Substitutions in a nanobody against YsmB

The target is YsmB, a putative HTH-type transcriptional regulator from Bacillales: MAEAGILSYEMTGKMEKQLRLISSVIKETGRQMLKEYNLSPPQFIALQWISEKNGITIGELSSFMYFPFSTTTDLVDRIEEREFVKRVRDENDKRLVRIYLLPKGEESIKAVIRKRQEYLNTKFADFTEEEIAQFQDGLNKLYTEIRKDF

The starting binder is a 123-residue nanobody: QVQLQESGGGLVQPGGSLRLSCAASGFTLSDYSMSWVRQAPGEGREWVSDIFPGGSFTFYADSVKGRFTIARDNVKNTLYLLMDSLKSDDTAVYYCARLPQFDLLPKSLYTHWGQGTQVTVSS

Modelled complex:
């Protein structure tokens, strides 16, 4: 007899697999916007780091991406040429060059997020209000339990 | 430059109330998930509450649920924590913090922190 709040091995495996696949599909759907912006996946990953840490240096970006410095420089050259980012010499240390997100870069990231949200919304079209509420309640409980660890 | 400045802490008796504020600058507060996190003396950091972008979805740790309310004012670009029915266990430094917007996970979950405001609940 199973205790309350303890899932069988089979049920836990099913839930983990479903969550993993659902998350992957949602992310991939948003990545379709990369073609509209003529961005490669590594370029988009770089934009995300630059967005989260505005003013990041080439060395820092290289470290976060696990790319060689020269590869990182080439990548930044290409996204700067297309006006997703700009390089600015640090005002206090002129040997440092910092990378800032431009409006086109910001919009490309927002477009990916909007595409994911639109996709998800279409998948609820046949759900009743009660079904959506129950699903949201379950998600909220899981989120809160995971949040306790962070 | 992203900055977060907390205020509104102080000394209060058990059962009392406080409102904490976190003034945000250098970014639009409503575009990000924001958190309140507290640290009691000699203890690690404890997550208190989250608010998601666009406003209405809020989450609370079990220890504060029903007593604390997270809110924000998008016009003032300010995050709030309304604390009611305060207990001695709520004594801590309270920080507001920003969560990442995208798929990346930094080494720390939080990308930016305020300097904190002290809340002391004592008779």
């Amino acid at each position: 007899m199973a205790e309350a709040g303890i899932l069988s091995y089979e049920m836990t495996g099913k839930m983990e697999k479903q969550l993993r696949l659902i998350s992957s599909v949602i992310k991939e759907t948003g990545r379709q916007m990369l073609k509209e912006y003529n961005l490669s996946p590594p370029q988009f990953i770089a934009l995300q780091w630059i967005s989260e840490k505005n003013g990041i240096t080439i060395g820092e970006l290289s470290s976060f991406m696990y790319f060689p410095f020269s590869t990182t420089t080439d990548l930044v050259d290409r996204i700067e040429e297309r006006e997703f980012v700009k390089r600015v010499r640090d005002e206090n240390d002129k040997r440092l060059v910092r990378i800032y997100l431009l409006p086109k870069g910001e919009e490309s990231i927002k477009a990916v997020i909007r595409k994911r949200q639109e996709y998800l919304n279409t998948k609820f079209a046949d759900f009743t209000e009660e079904e959506i509420a129950q699903f949201q309640d379950g998600l909220n409980k899981l989120y809160t339990e995971i949040r306790k660890d962070f | 430059q992203v900055q977060l400045q907390e205020s509104g802490g102080g000394l209060v008796q058990p059962g009392g109330s406080l409102r904490l504020s976190c003034a945000a600058s250098g970014f639009t507060l409503s575009d990000y998930s924001m958190s309140w996190v507290r640290q009691a003396p000699g203890e690690g950091r404890e997550w208190v509450s989250d608010i998601f972008p666009g406003g209405s979805f809020t989450f609370y740790a079990d220890s504060v649920k029903g007593r604390f309310t997270i809110a924000r004012d998008n016009v003032k670009n300010t995050l709030y924590l309304l604390m009611d029915s305060l207990k001695s266990d709520d004594t801590a430094v309270y920080y507001c913090a920003r969560l990442p917007q995208f798929d990346l996970l930094p080494k720390s979950l939080y990308t930016h922190w305020g300097q904190g405001t002290q809340v002391t609940v004592s008779s």

The site is mostly helical. The binder's CDR3 loop meets target Gln48, Trp49, Glu52 and Arg116, while its CDR2 and nearby residues face target Asn140, Tyr143, Thr144 and Arg147. Numbering runs sequentially along each chain and follows no antibody scheme.

Every structure and every verdict on binding here is computed rather than measured. Each step is compared with the baseline, the best design so far.

Step 1. Binder Gln101, in CDR3, hydrogen-bonds through its backbone to target Glu52. With Q101P, would the complex be more or less stable?

Prediction: Less stable, so the baseline stays. Pro101 still touches Glu52 but loses the hydrogen bond, and new contacts from other binder residues do not compensate. Proline lacks an amide hydrogen and restricts the backbone, which probably suits this loop poorly.

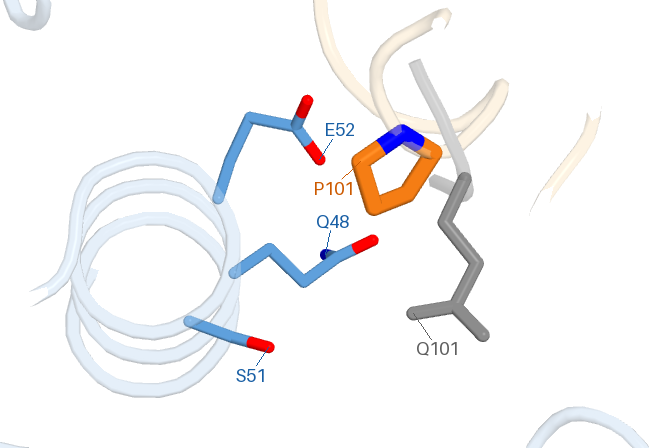
Q101P is shown with the old side chain in gray, the new one in orange, and target Gln48, Ser51 and Glu52 in blue. Each close-up shows one of several predicted models, with close polar atoms joined by dashes; a bond that most other predictions lack is treated as absent in the text.

Step 2. Binder Ser35, in CDR1, hydrogen-bonds to target Arg147, and Phe52, in CDR2, rests against target Tyr143. Would S35Y with F52L be a step backward?

Prediction: Yes, computed binding worsens greatly, and the pair is dropped. The binder cannot be placed reliably. Tyrosine may crowd the space around Arg147, or leucine may replace aromatic packing poorly, but the two effects cannot be separated.

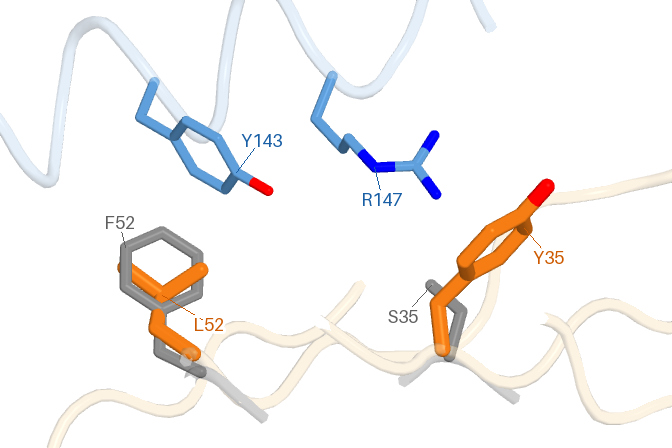
S35Y and F52L are shown beside target Tyr143 and Arg147.

Step 3. Binder Asp50, in CDR2, hydrogen-bonds to target Tyr143 and forms a salt bridge with Arg147. Binder Phe102, in CDR3, touches target Gln48 and Ile113, and its backbone bonds to Glu52. Is it true that D50M with F102Q would impair recognition?

Prediction: True, recognition is expected to suffer severely, and neither is kept. No dependable arrangement of the complex emerges. Removing the charge that pairs with Arg147, or the hydrophobic ring at 102, could be responsible.

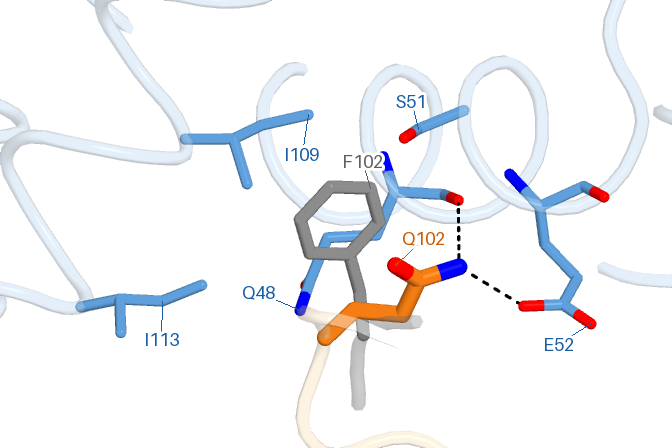
F102Q is shown with target Gln48, Glu52, Ile109 and Ile113.

Step 4. In CDR3, binder Pro100 only grazes target Glu52, while Leu104 lies against target Gln48, Trp49 and Glu52. Should a binder with P100S and L104V take priority?

Prediction: There is no particular reason, as modelled binding is about unchanged, and the baseline stays. Ser100 remains peripheral, and the shorter Val104 keeps only Trp49. That hydrophobic contact may be enough at this position.

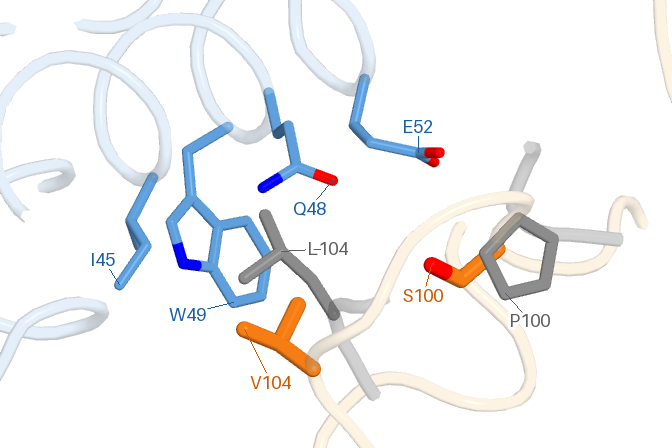
P100S and L104V are shown near target Ile45, Gln48, Trp49 and Glu52.

Step 5. Binder Gln101 has its backbone bond to target Glu52, and Leu104 meets target Gln48, Trp49 and Glu52. Does Q101L with L104F compromise recognition?

Prediction: No, predicted recognition is much the same, and the baseline is retained. Leu101 preserves the backbone bond and reaches target Ile109, while Phe104 covers Gln48 and Trp49. CDR1 gains contacts with target Glu106 and Lys110, but binder Phe102 leaves Ile113, so gains and losses may cancel.

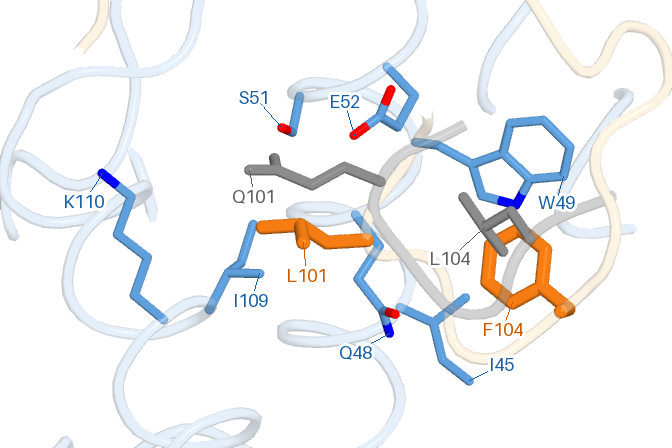
Q101L and L104F are shown with target Gln48, Trp49, Glu52 and Ile109.

Step 6. Binder Gln101 and Leu104 again start out contacting target Glu52, with Leu104 also against Gln48 and Trp49. If Q101R and L104I go in, is the complex more or less stable?

Prediction: More stable, and this becomes the baseline. Arg101 keeps the backbone bond and adds a hydrogen bond to target Ser51, a salt bridge with Glu106 and packing against Ile113. Ile104 holds Gln48 and Trp49. The long, positive arginine looks well matched to this patch, although the step does not isolate it.

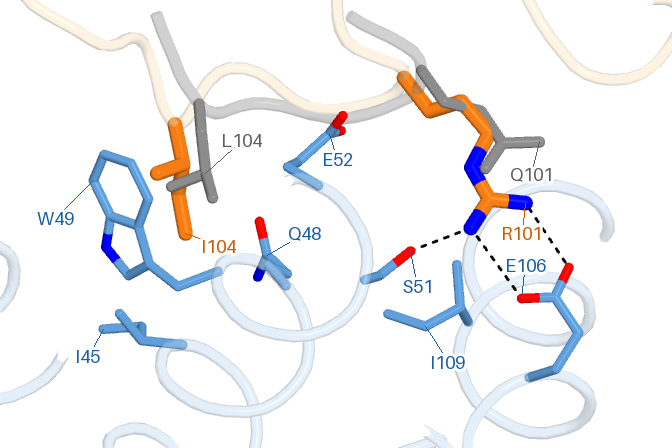
Q101R and L104I are shown with target Trp49, Ser51, Glu52 and Glu106.

Step 7. Binder Phe59, in CDR2, leans on target Asn140 and Tyr143, while Ser108, in CDR3, has no consistent partner. Would F59Q with S108D set the binder back?

Prediction: No, it is a step forward, and both join the baseline. Gln59 retains the packing and hydrogen-bonds to target Thr144, while Asp108 just brushes target Phe150. An amide plausibly suits this polar surface better than a ring, though Asp108 may also contribute.

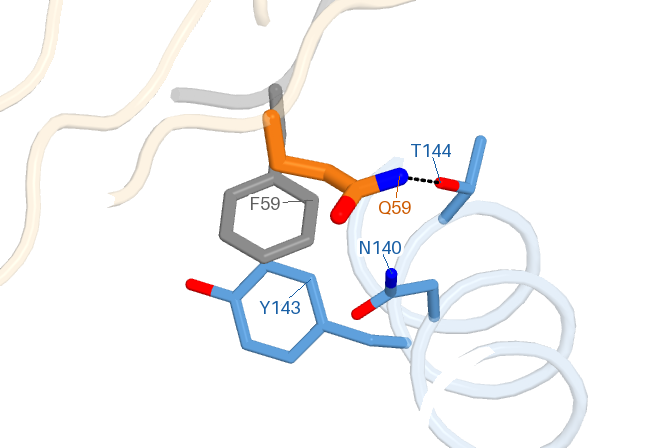
F59Q is shown beside target Asn140, Tyr143 and Thr144.

Step 8. Binder Arg101 engages target Ser51, Glu52, Glu106 and Ile113, and Ile104 sits against target Gln48 and Trp49. The claim is that R101K with I104F would impair recognition. True?

Prediction: True, modelled recognition declines, and the baseline stands. Lys101 keeps the salt bridge but loses the Ser51 bond, Phe104 adds contact with Glu52, and binder Tyr110 loses its bond to the backbone of target Phe150. Since Phe104 is tolerated in step 5, lysine's more limited hydrogen bonding is the likelier cause.

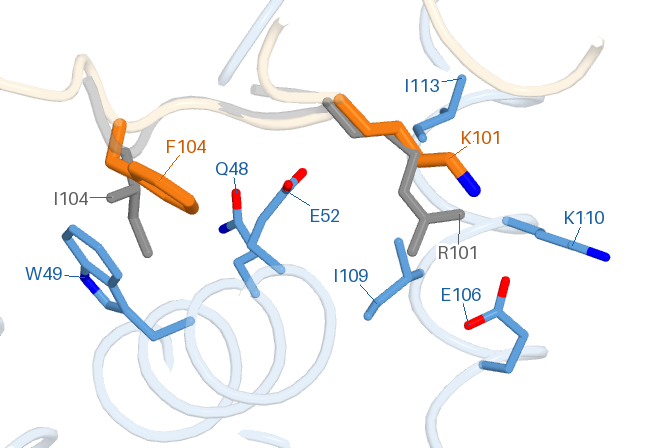
R101K and I104F are shown with target Gln48, Trp49, Glu106 and Ile113.

Step 9. In CDR3, binder Arg98 forms a salt bridge with target Glu52 and bonds to its backbone. Binder Asp103 touches target Lys27 and pairs with Arg116. Does R98A with D103W compromise recognition?

Prediction: Yes, computed recognition is badly compromised, and both are discarded. The binder's position becomes too uncertain to read contacts from. Each substitution removes a complementary charge, and tryptophan adds bulk, so either could be to blame.

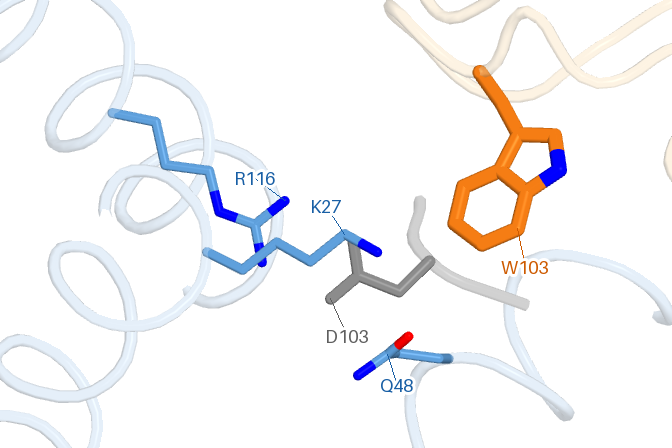
D103W is shown laid onto the earlier design's pose, near target Lys27, Gln48 and Arg116.

Step 10. Binder Arg101 pairs with target Glu106, bonds to Ser51 and Glu52, and lies along Ile113. Should R101E be a priority when choosing binders to make?

Prediction: No, expected binding falls sharply, so arginine stays. Glu101 retains the backbone bond and the Ile113 contact but loses Ser51 and Glu106. Neighbouring Phe102 also leaves target Phe44, Val112 and Arg116. A negative side chain is probably repelled by Glu52 and Glu106.

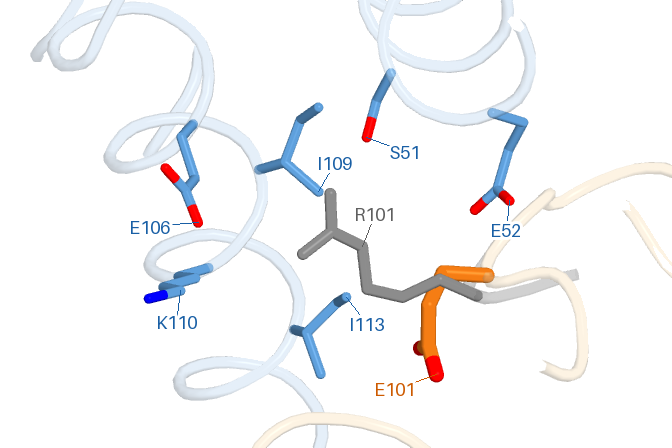
R101E is shown with target Ser51, Glu52, Glu106 and Ile113.

Step 11. In the baseline, binder Phe102 nestles among target Phe44, Gln48, Ile109, Val112, Ile113 and Arg116. Would F102L make the complex more or less stable?

Prediction: More stable, and F102L enters the baseline. Leu102 keeps Phe44, Gln48, Ile109 and Ile113, while binder Asp103 gains packing and both backbone and side-chain hydrogen bonds with Gln48. The smaller hydrophobic residue seems to let its neighbour settle against the target.

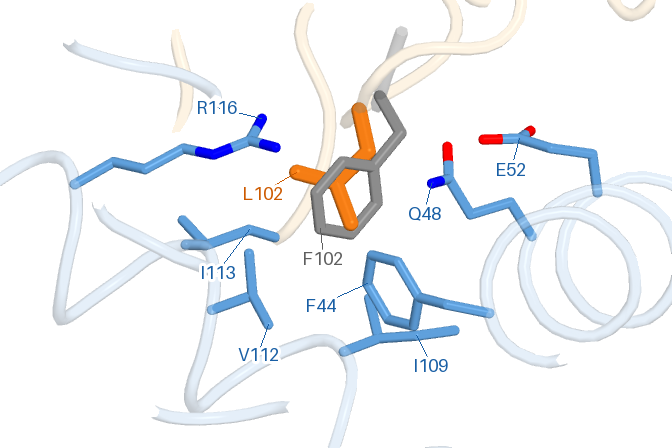
F102L is shown among target Phe44, Gln48, Ile109, Val112 and Ile113.

Step 12. Binder Gln59 touches target Asn140 and Tyr143 and bonds to Thr144. Binder Asp103 bonds to target Gln48 and pairs with Arg116. Would Q59F with D103G be a step backward?

Prediction: Yes, modelled binding worsens, and neither is kept. Phe59 retains the packing without the Thr144 bond, and Gly103 only skims target Lys27 and Arg116. Binder Arg98 also loses its salt bridge. The missing polar contacts probably outweigh a new bridge from binder Asp62 to target Lys148.

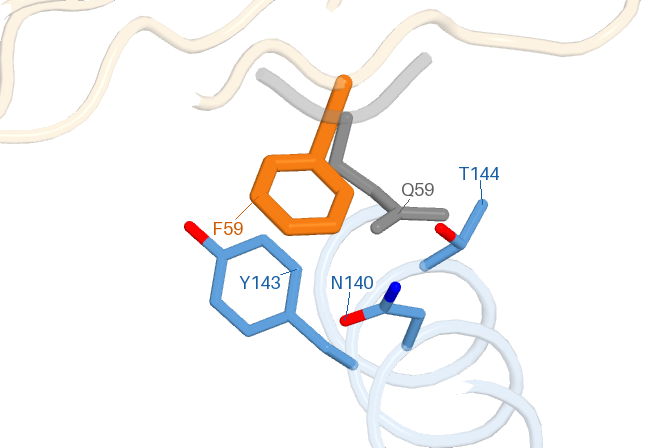
Q59F is shown beside target Asn140, Tyr143 and Thr144.

Step 13. Binder Gln59 still bonds to target Thr144, and Asp103 to target Gln48 and Arg116. Is it true that Q59F with D103A would impair recognition?

Prediction: True, and the computed loss is large, so the baseline holds. Phe59 again lacks the hydrogen bond, and Ala103 makes no lasting contact. Only position 103 differs from step 12, which suggests it is sensitive, but the contacts do not explain why alanine fares worse than glycine.

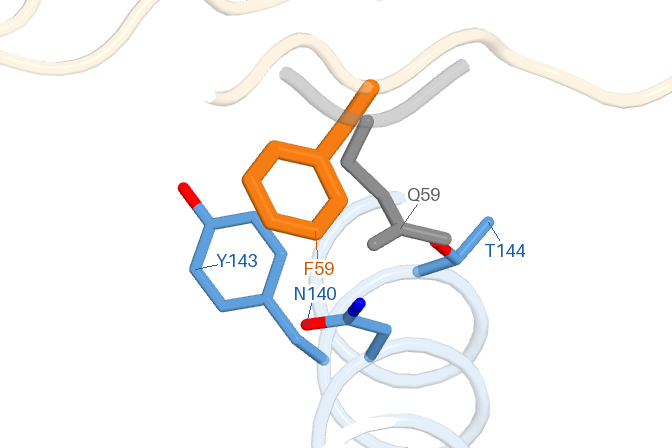
Q59F is shown with target Asn140, Tyr143 and Thr144 nearby.

Step 14. Binder Leu102 contacts target Phe44, Gln48, Ile109 and Ile113. Binder Ile104 meets target Gln48, Trp49 and Glu52, with a backbone bond to Gln48. Does L102F with I104F deserve priority?

Prediction: Not particularly, since expected binding is about the same, and the baseline stays. Phe102 shifts to Gln48, Trp49 and Glu52, and Phe104 covers target Ile45, Gln48 and Trp49. Binder Asp103 trades target Arg116 for Arg31. The loop apparently finds a comparable alternative fit.

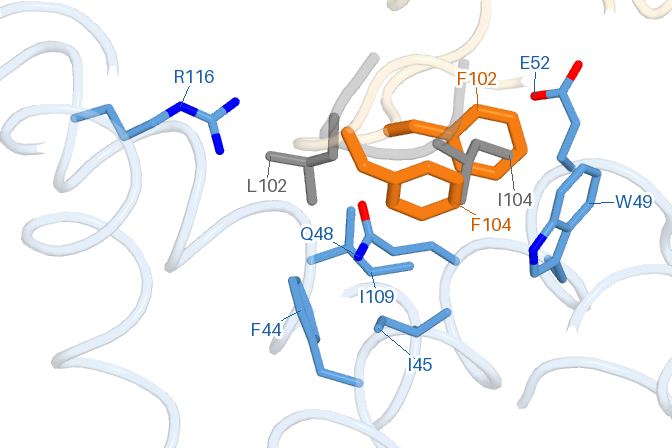
L102F and I104F are shown with target Phe44, Ile45, Gln48, Trp49 and Glu52.

Step 15. Binder Ile104 rests on target Gln48, Trp49 and Glu52, and binder Leu109, also in CDR3, on target Phe150. Does I104Y with L109S compromise recognition?

Prediction: Yes, predicted recognition weakens, and the pair is dropped. Tyr104 leaves its patch and makes only glancing contact with target Lys27 and Arg31, while Ser109 still touches Phe150. Losing the Trp49 packing is a plausible cause, though the smaller, polar serine may share the blame.

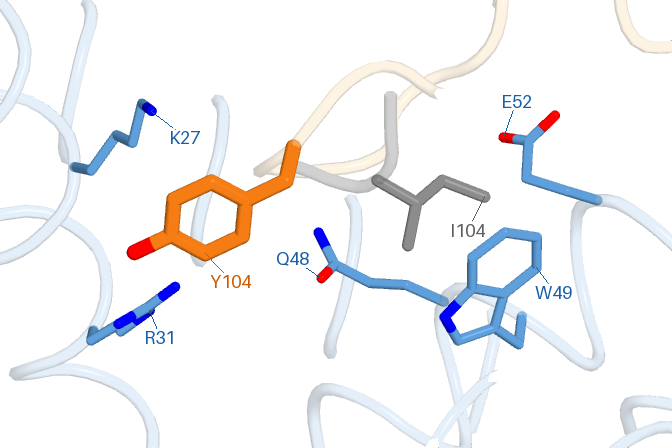
I104Y is shown with target Lys27, Arg31, Gln48, Trp49 and Glu52.

The best design carries F59Q, Q101R, F102L, L104I and S108D. It has a confidently modelled interface and is predicted to bind far better than the starting nanobody.

Its sequence is: QVQLQESGGGLVQPGGSLRLSCAASGFTLSDYSMSWVRQAPGEGREWVSDIFPGGSFTQYADSVKGRFTIARDNVKNTLYLLMDSLKSDDTAVYYCARLPRLDILPKDLYTHWGQGTQVTVSS

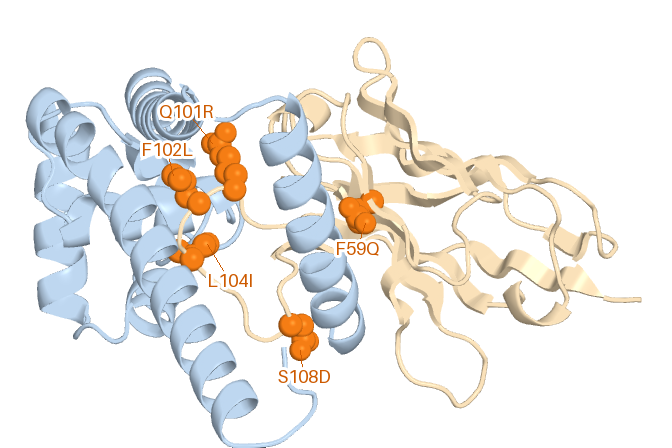
The whole final complex is shown with the target in pale blue, the binder in pale orange and the side chains that differ from the start as orange spheres.

For this target, the predictions favor a CDR3 that combines complementary charges with moderate hydrophobic bulk. Binder Arg98 and Arg101 pair with target Glu52 and Glu106, and binder Asp103 engages target Gln48 and Arg116. Leucine at 102 suits the surface formed by target Phe44, Ile109 and Ile113. Position 104 appears to accept several nonpolar side chains that stay against target Trp49.

Around target Tyr143, Thr144 and Arg147, the favored design keeps binder Ser35, Trp47, Asp50 and Phe52, with a hydrogen-bonding glutamine at 59. The clearest things to avoid are proline and glutamate at 101. Paired substitutions also argue, less directly, against removing the charges at 50, 98 and 103, enlarging 35 while shrinking 52, and putting polar groups at 102, 104 and 109.